Designing a nanobody against a Kocuria palustris S-layer protein

The target is the S-layer homology domain-containing protein of Kocuria palustris.

Target sequence: GWSDGTFRPNENIHRDAMAAVAYRMAGSPAYTPPRVSPYRDVAPGSQFYKEITWARSQGLLTGWADGTFRPTADIDRNATAALLYRMSGSPAYTA

Starting nanobody, numbered sequentially along the chain: QVQLQESGGGLVQAGGSLRLSCAASGSIAGFVAVGWYRQAPGKLRELVAAIVLGWEILYADSVKGRFTISRDNAKNTVYLQMNSLKAEDTAVYYCNALKIPREELLDYWGQGTQVTVSS

Modelled complex:
Amino acid sequence: GWSDGTFRPNENIHRDAMAAVAYRMAGSPAYTPPRVSPYRDVAPGSQFYKEITWARSQGLLTGWADGTFRPTADIDRNATAALLYRMSGSPAYTA
Amino acid sequence: QVQLQESGGGLVQAGGSLRLSCAASGSIAGFVAVGWYRQAPGKLRELVAAIVLGWEILYADSVKGRFTISRDNAKNTVYLQMNSLKAEDTAVYYCNALKIPREELLDYWGQGTQVTVSS
């Protein structure tokens, strides 16, 4: 069950959680999120705000034309694959 | 609490191969990401390869075509097959696993296994 920390194979991941996974996989780089959110539906101080805005700054996850990020929407497989492709083309370490 | 233990490191000549194993003390089937990182002396730790959401695979550009990540859920083990090794691959290799209980990221690290590639 999920209470033991396992991710079930057919359970989807939210877009905000995927931003957090990407941030951690990149080595939790030093990053100061903007004081004003670029997204109508993600307030400063909300869960994963730093990771969401970081992912935007890296071009890894983008929002919609209506100014939303949709943090609790499930990420689809195409978006996941595109994110990972972009990550593989960027250096994973800082000097 | 999941514990990770790496094995399979050692000394190998350039051009050679090694297979690393990461045995987990519990199920890894539901982890959001499992993977391998490495750290060379004087350098920051870097991502080498990962399996994300159970099926999406990421490789660092420096290892593409040479390294292959895989997993065996029945044995709770993640593997890294390293071929065509170069001196630049010399590092301590760490196994890592991420899970998200109730939208909180938790990560687990092994203690590392040394890989040394002689020229």

All structures and binding effects here are computed predictions, not measurements.

1. Q: In the binder's CDR2, Leu53 rests on target Ile13 and Thr80, and Glu56 on target Thr80, Ala81 and Leu84; in CDR3, Asp107 forms a salt bridge with target Arg24. Is the binder improved by p.Leu53Val, p.Glu56Met and p.Asp107Leu? A: It appears not; predicted binding worsens sharply, and the starting design remains the current lead. The variant cannot be placed reliably on the target, so there are no contacts to explain the loss.

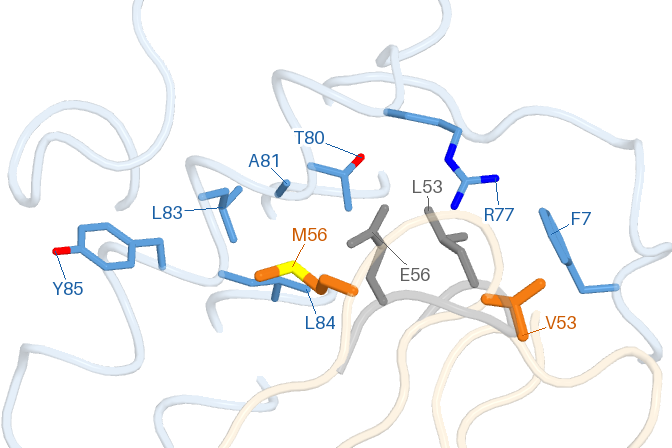
Mutations p.Glu56Met and p.Leu53Val, laid onto the earlier pose near target Arg77, Thr80 and Leu84, with old side chains gray, new ones orange and target residues blue. Throughout, dashed lines are the polar contacts of just the one model drawn; a bond that most other predictions lack is treated as absent in the text.

2. Q: Binder Trp55 lies against target Arg77. Does p.Trp55Asp disrupt association with the target? A: No, association is predicted to be promoted, and this variant becomes the current lead. Asp55 forms a salt bridge with Arg77, which probably suits the positive side chain better than an aromatic ring does. Binder Leu44 and Ile100 also gain contact with target Tyr93 and Phe48, respectively, while binder Glu56 leaves target Leu84.

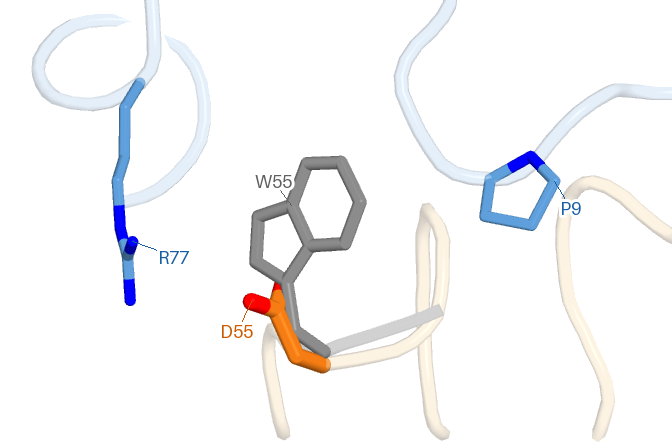
Mutation p.Trp55Asp with target Pro9 and Arg77.

3. Q: In the current lead, Glu56 pairs with target Arg77 and touches Thr80, Leu58 meets target Leu84 and Met87, Glu103 lies against target Gln47 with a backbone hydrogen bond, and Asp107 pairs with target Arg24. Does the p.Glu56Leu, p.Leu58Met, p.Glu103Gly, p.Asp107Gln variant bind less well? A: No, it is predicted to bind better, and all four mutations carry forward. Leu56 rests on Arg77 and Thr80, Met58 adds target Ser88, Gly103 keeps the backbone bond, and Gln107 only grazes Arg24. Binder Leu98 gains target Val21. Better nonpolar packing may outweigh the lost salt bridges, though no single mutation can be credited.

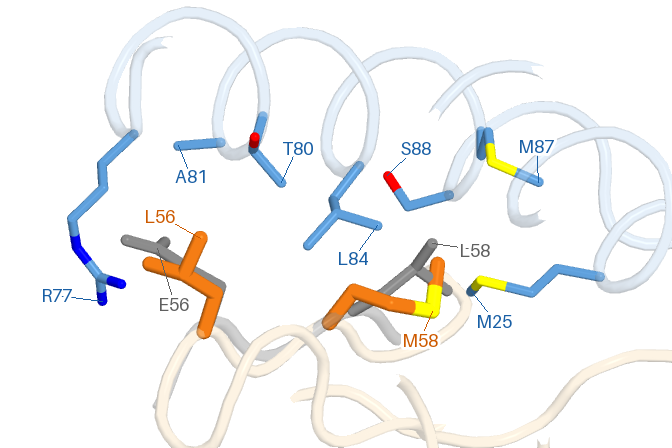
Mutations p.Leu58Met and p.Glu56Leu with target Arg77, Thr80, Leu84, Met87 and Ser88.

4. Q: Binder Val32, in CDR1, touches target Ile13 and Val21, Asp55 pairs with target Arg77, and Tyr59 brushes target Ser88. Is the binder improved by p.Val32Leu, p.Asp55Lys and p.Tyr59Phe? A: It appears not; modelled binding is far worse. The pose shifts, although Leu32 and Phe59 keep the same partners. Lys55 puts a positive charge beside Arg77, making repulsion a likely contributor.

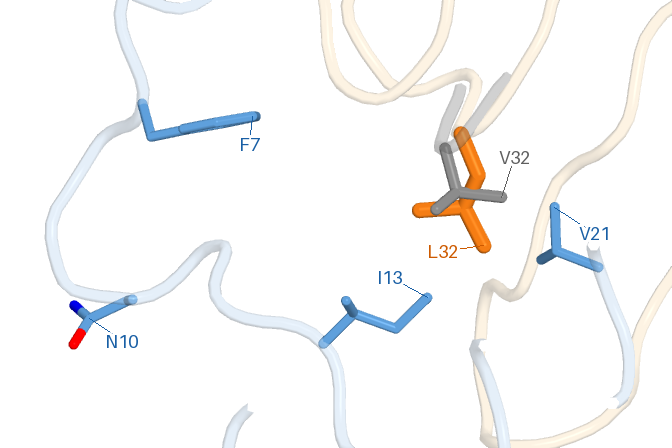
Mutation p.Val32Leu with target Phe7, Ile13 and Val21.

5. Q: Binder Gly54 has no lasting target contact, Leu56 rests on target Arg77 and Thr80, and Ile100 on target Ala17. Do p.Gly54Ile, p.Leu56Asp and p.Ile100Asn disrupt association? A: Yes, severely, in the prediction. The binder adopts a different pose, with Ile54 against target Phe7, Met18 and Val21, Asp56 paired with Arg77, and Asn100 making only faint contacts elsewhere. Added bulk at 54 or lost nonpolar surface at 56 and 100 may unsettle the original fit.

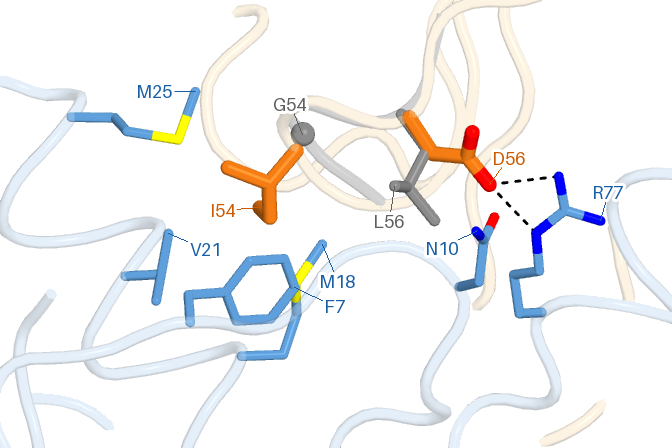
Mutations p.Leu56Asp and p.Gly54Ile, with the old binder laid onto the new pose near target Phe7, Met18, Val21 and Arg77.

6. Q: Binder Lys99, in CDR3, makes no consistent contact with the target. Does the p.Lys99Arg variant bind less well than the current lead? A: No, it is expected to bind about as well, and the lead stays. Arg99 keeps the charge and also stays clear of the target, which probably explains the indifference.

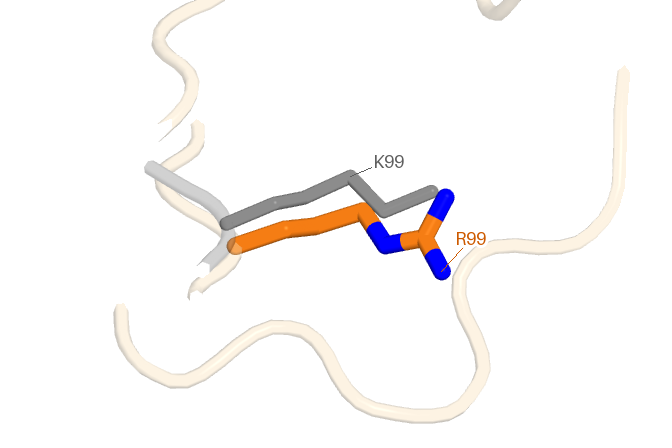
Mutation p.Lys99Arg, with no target residue near enough to draw.

7. Q: Binder Ala29 and Gly54 have no stable partners, Leu56 lies on target Arg77 and Thr80, and Tyr59 skims target Ser88. Is the binder improved by p.Ala29His, p.Gly54Phe, p.Leu56Asp and p.Tyr59Leu? A: It appears not; computed binding worsens. Phe54 meets target Phe7 and Pro9, Asp56 adds a salt bridge to Arg77, and His29 and Leu59 make only glancing contacts. Binder Met58 loses target Met87, so the new contacts may come at the expense of existing packing.

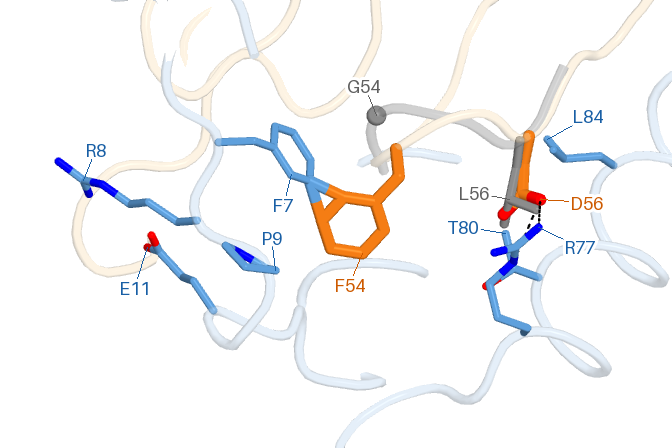
Mutations p.Leu56Asp and p.Gly54Phe with target Phe7, Pro9, Arg77 and Thr80.

8. Q: Binder Gly30, in CDR1, does not steadily engage the target. Does p.Gly30Asn disrupt association? A: No, predicted association is essentially unaffected, and the mutation is not kept. Asn30 just brushes target Phe7, probably too lightly to matter.

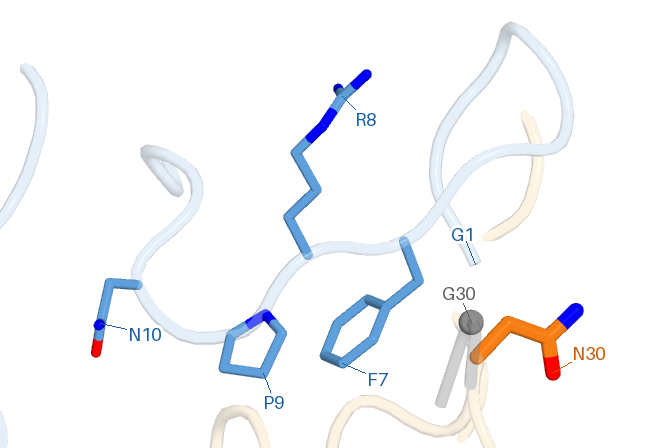
Mutation p.Gly30Asn with target Phe7, Arg8 and Pro9.

9. Q: Binder Phe31 has no regular partner, Val52 sits against target Met25 and Leu84, Leu53 against target Ile13 and Thr80, and Leu56 against target Arg77 and Thr80. Does the p.Phe31Trp, p.Val52Leu, p.Leu53Gln, p.Leu56Ala variant bind less well? A: Yes, less well, by prediction. Leu52 adds target Met18 and Gln53 hydrogen-bonds to the backbone of target Glu11, but Ala56 hardly reaches the target and Trp31 finds no partner. The pose shifts and binder Asp55 loses its salt bridge, a plausible part of the cost.

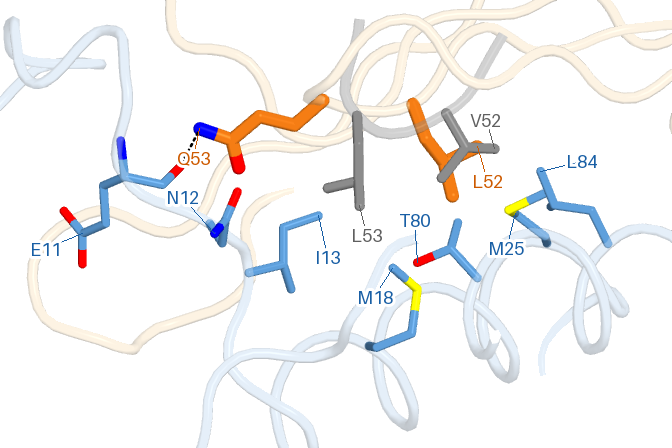
Mutations p.Leu53Gln and p.Val52Leu with target Glu11, Ile13, Met18, Met25 and Leu84.

10. Q: Binder Val52 touches target Met25 and Leu84, and Leu56 target Arg77 and Thr80. In CDR3, Leu98 and Leu105 flank target Arg24, meeting target Val21 and Ala20, respectively. Is the binder improved by p.Val52Gln, p.Leu56Val, p.Leu98Phe and p.Leu105Val? A: It appears not; predicted binding falls steeply. Every new residue finds extra partners, yet binder Val32 loses Val21 and binder Met58 loses target Met87. One suspect is Gln52, which brings a polar amide between the nonpolar target Met18 and Leu84.

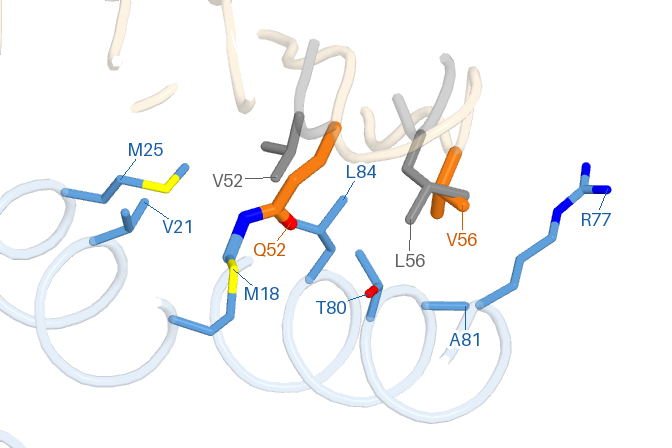
Mutations p.Val52Gln and p.Leu56Val with target Met18, Met25, Thr80 and Leu84.

11. Q: Binder Val52 nestles against target Met25 and Leu84. Does p.Val52Met alone disrupt association? A: Yes, modelled association is strongly disrupted. Met52 keeps both partners and reaches target Met18, but neighbouring binder Leu53 loses target Ile13. Since methionine is also nonpolar, size or shape is the likely problem, consistent with the leucine and glutamine variants.

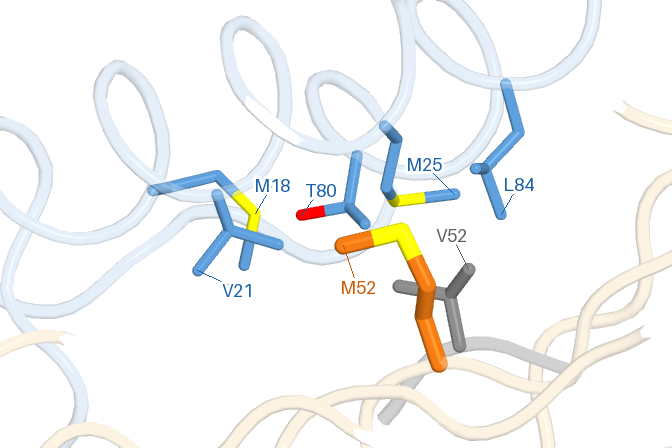
Mutation p.Val52Met with target Met18, Met25 and Leu84.

12. Q: Binder Ile51 has no persistent contact, Leu53 meets target Ile13 and Thr80, and Leu105 meets target Ala20 and Arg24. Does the p.Ile51Val, p.Leu53Ala, p.Leu105Trp variant bind less well? A: Yes, far less well in the model. The pose shifts, with Val51 touching target Trp2, Ala53 leaving Ile13, and Trp105 spreading onto target Val21 and Phe48. Binder Ile100 loses target Ala17, and binder Gly103 its bond to target Gln47. The large ring may displace CDR3 while alanine underfills its site.

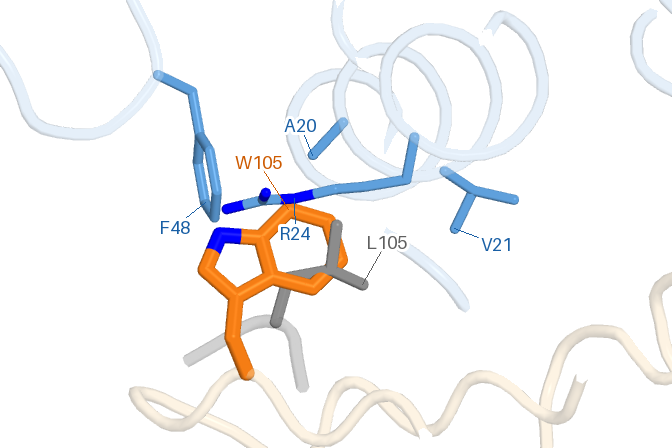
Mutation p.Leu105Trp with target Ala20, Val21, Arg24 and Phe48.

13. Q: Binder Leu53 spans target Ile13 and Thr80. Is the binder improved by p.Leu53Val alone? A: It appears not; predicted binding hardly changes, and the lead keeps leucine. Val53 gives up Thr80 but holds Ile13, while binder Met58 gains target Met25. Nonpolar contact with Ile13 may be enough, and this mutation alone seems unlikely to explain round 1.

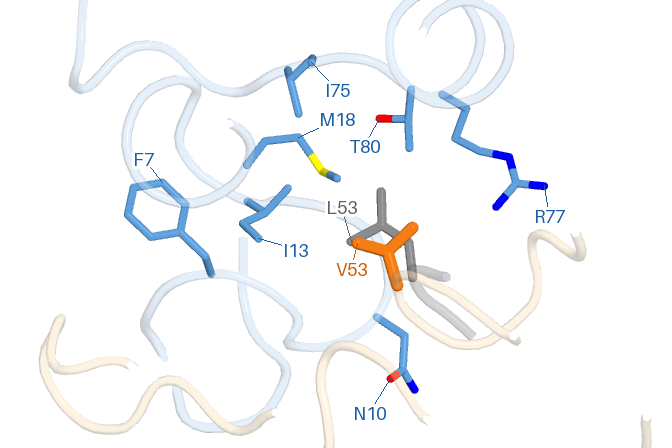
Mutation p.Leu53Val with target Ile13 and Thr80.

14. Q: Binder Val32 contacts target Ile13 and Val21, Gly54 has no steady partner, and Asp55 pairs with target Arg77. Do p.Val32Leu, p.Gly54Ile and p.Asp55Leu disrupt association? A: Yes, computed association is greatly weakened. In a shifted pose, Leu32 trades Val21 for target Phe7, Ile54 meets target Pro9, and Leu55 only skims Arg77. Losing the salt bridge probably contributes, though the other two mutations also appear in earlier weakened variants.

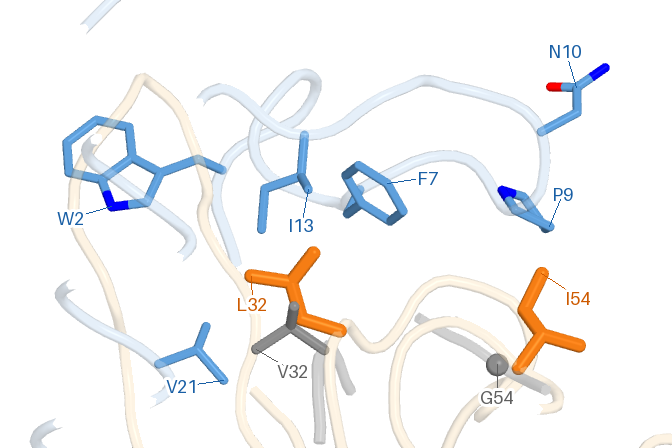
Mutations p.Val32Leu and p.Gly54Ile with target Phe7, Pro9, Ile13 and Val21.

15. Q: Binder Leu53 lies on target Ile13 and Thr80, Leu98 on target Val21 and Arg24, and Leu105 on target Ala20 and Arg24. Does the p.Leu53Ile, p.Leu98Phe, p.Leu105Phe variant bind less well? A: Yes, it is expected to bind less well. Ile53 swaps Thr80 for target Phe7, Phe98 adds target Met25, and Phe105 adds Val21. New backbone bonds form to target Gly5 and Phe7, but binder Ile100 and Gly103 lose target Ala17 and Gln47. As in round 12, aromatic bulk may push CDR3 out of place.

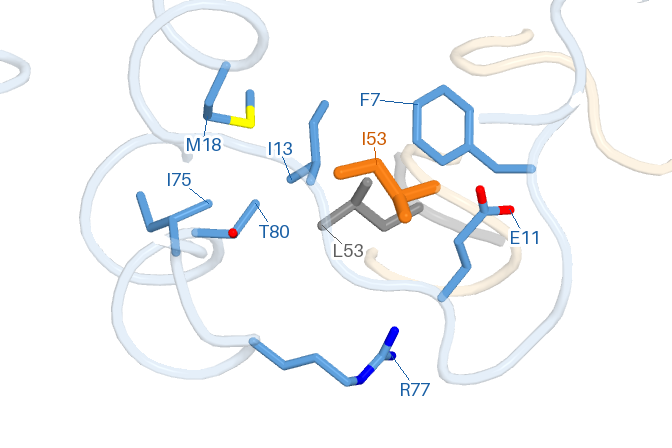
Mutation p.Leu53Ile with target Phe7, Ile13 and Thr80.

16. Q: Binder Phe31 and Val34 make no lasting target contact, while Ile100 touches target Ala17. Is the binder improved by p.Phe31Ile, p.Val34Trp and p.Ile100Tyr? A: It appears so; predicted binding improves, and this becomes the current lead. Tyr100 keeps Ala17 and adds target Ile13 and Phe48, although binder Val32 loosens from target Val21. The ring plausibly covers this nonpolar patch better, but Ile31 and Trp34, still without target contacts, could help by shaping the binder.

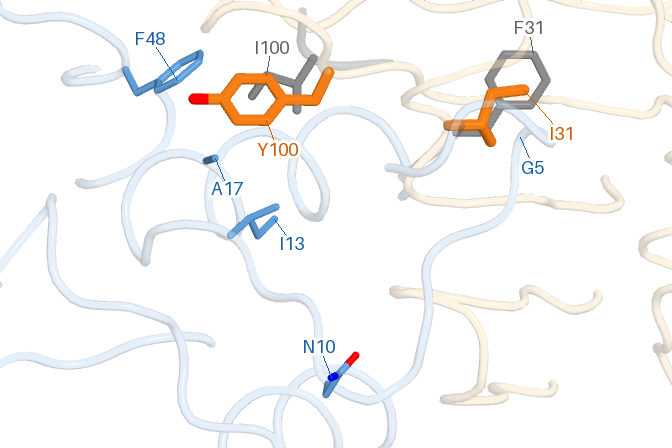
Mutations p.Ile100Tyr and p.Phe31Ile with target Ile13, Ala17 and Phe48.

17. Q: In the current lead, Ala29 grazes target Trp2 and Ser3. Does p.Ala29Ser disrupt association? A: No, modelled association is about the same, and the lead stands. Ser29 brushes target Trp2 and Gly5, so the added hydroxyl seems to find little to do.

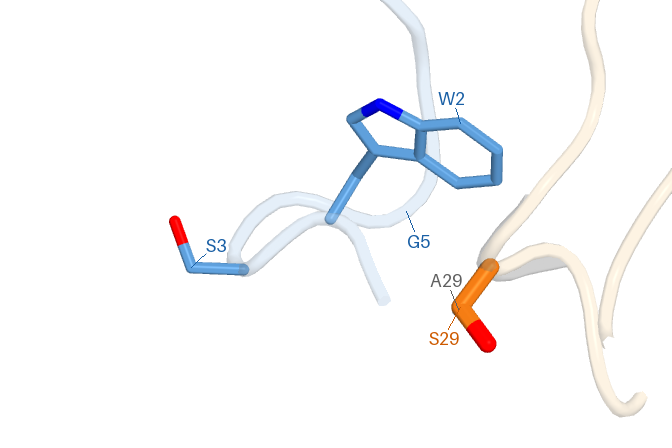
Mutation p.Ala29Ser with target Trp2, Ser3 and Gly5.

18. Q: Binder Ile28 has no stable contact, Val32 lightly meets target Ile13 and Val21, Val52 sits on target Met25 and Leu84, and the Gly103 backbone bonds to target Gln47. Does the p.Ile28Leu, p.Val32Phe, p.Val52Ile, p.Gly103Ser variant bind less well? A: Yes, predicted binding is much weaker. The partners at these positions stay the same, with Phe32 making firmer contact. However, binder framework residues Tyr37 and Asp61 lose hydrogen bonds to the backbones of target Met25 and Ser88, and binder Leu98 loses target Arg24. Extra bulk at 32 and 52 may wedge the surfaces apart.

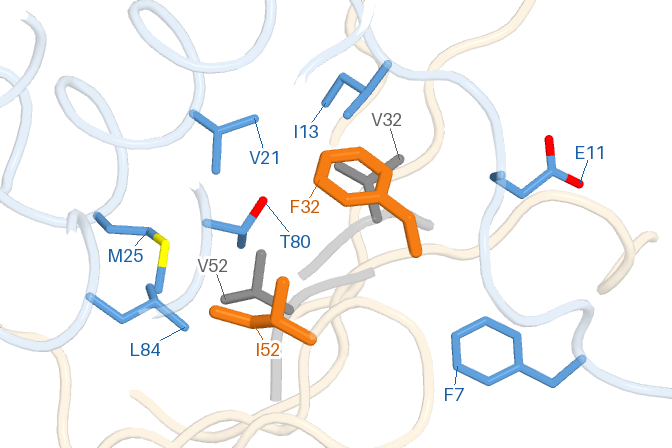
Mutations p.Val52Ile and p.Val32Phe with target Ile13, Val21, Met25 and Leu84.

19. Q: Binder Leu53 still rests on target Ile13 and Thr80. Is the binder improved by p.Leu53Asn? A: It appears not; computed binding worsens. Asn53 only grazes target Glu11 and Ile13. Since valine is tolerated, the likely loss is nonpolar contact with Ile13.

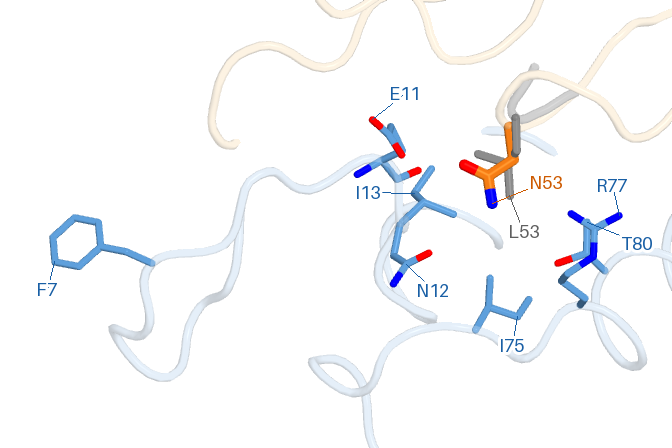
Mutation p.Leu53Asn with target Glu11, Ile13 and Thr80.

The best design overall comes from round 16, with a confidently modelled interface and far better predicted binding than the start. It carries p.Phe31Ile, p.Val34Trp, p.Trp55Asp, p.Glu56Leu, p.Leu58Met, p.Ile100Tyr, p.Glu103Gly and p.Asp107Gln.

Final sequence: QVQLQESGGGLVQAGGSLRLSCAASGSIAGIVAWGWYRQAPGKLRELVAAIVLGDLIMYADSVKGRFTISRDNAKNTVYLQMNSLKAEDTAVYYCNALKYPRGELLQYWGQGTQVTVSS

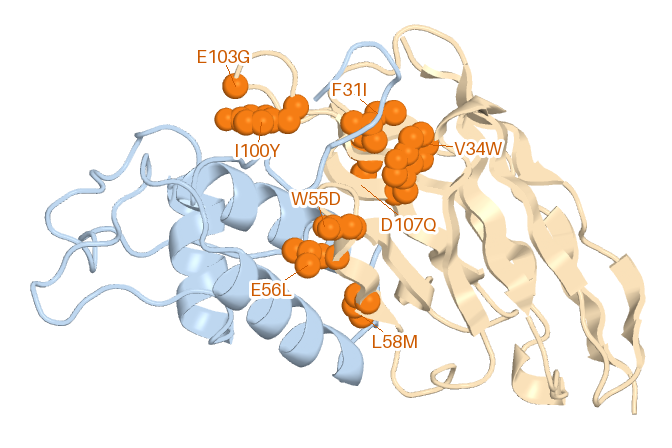
The final complex, with the target pale blue, the binder pale orange and side chains that differ from the start as orange spheres.

The predictions favor a largely nonpolar interface with one well-placed negative charge. In CDR2, single mutations support aspartate at 55 facing target Arg77, compact valine at 52 against target Met25 and Leu84, and leucine or valine at 53 on target Ile13. Combined mutations support Leu56 on target Arg77 and Thr80, and Met58 on target Leu84, Met87 and Ser88.

In CDR3, the favored design has tyrosine at 100 over target Ile13, Ala17 and Phe48, and leucines at 98 and 105 along the target helix bearing Val21 and Arg24. Hydrogen bonds from binder Tyr37, Asp61 and Gly103 complete the fit, with framework Leu44 and Leu47 on target Tyr93 and Met25, respectively.

The predictions disfavor a longer side chain at binder position 52 and a small polar one at 53. Less certainly, because these mutations come in groups, they argue against losing the negative charge at 55, adding a second at 56, enlarging 32 or 54, and placing aromatic rings at 98 or 105. The single mutations at 29, 30 and 99 offer little, and extra contacts tend not to pay when they displace existing ones.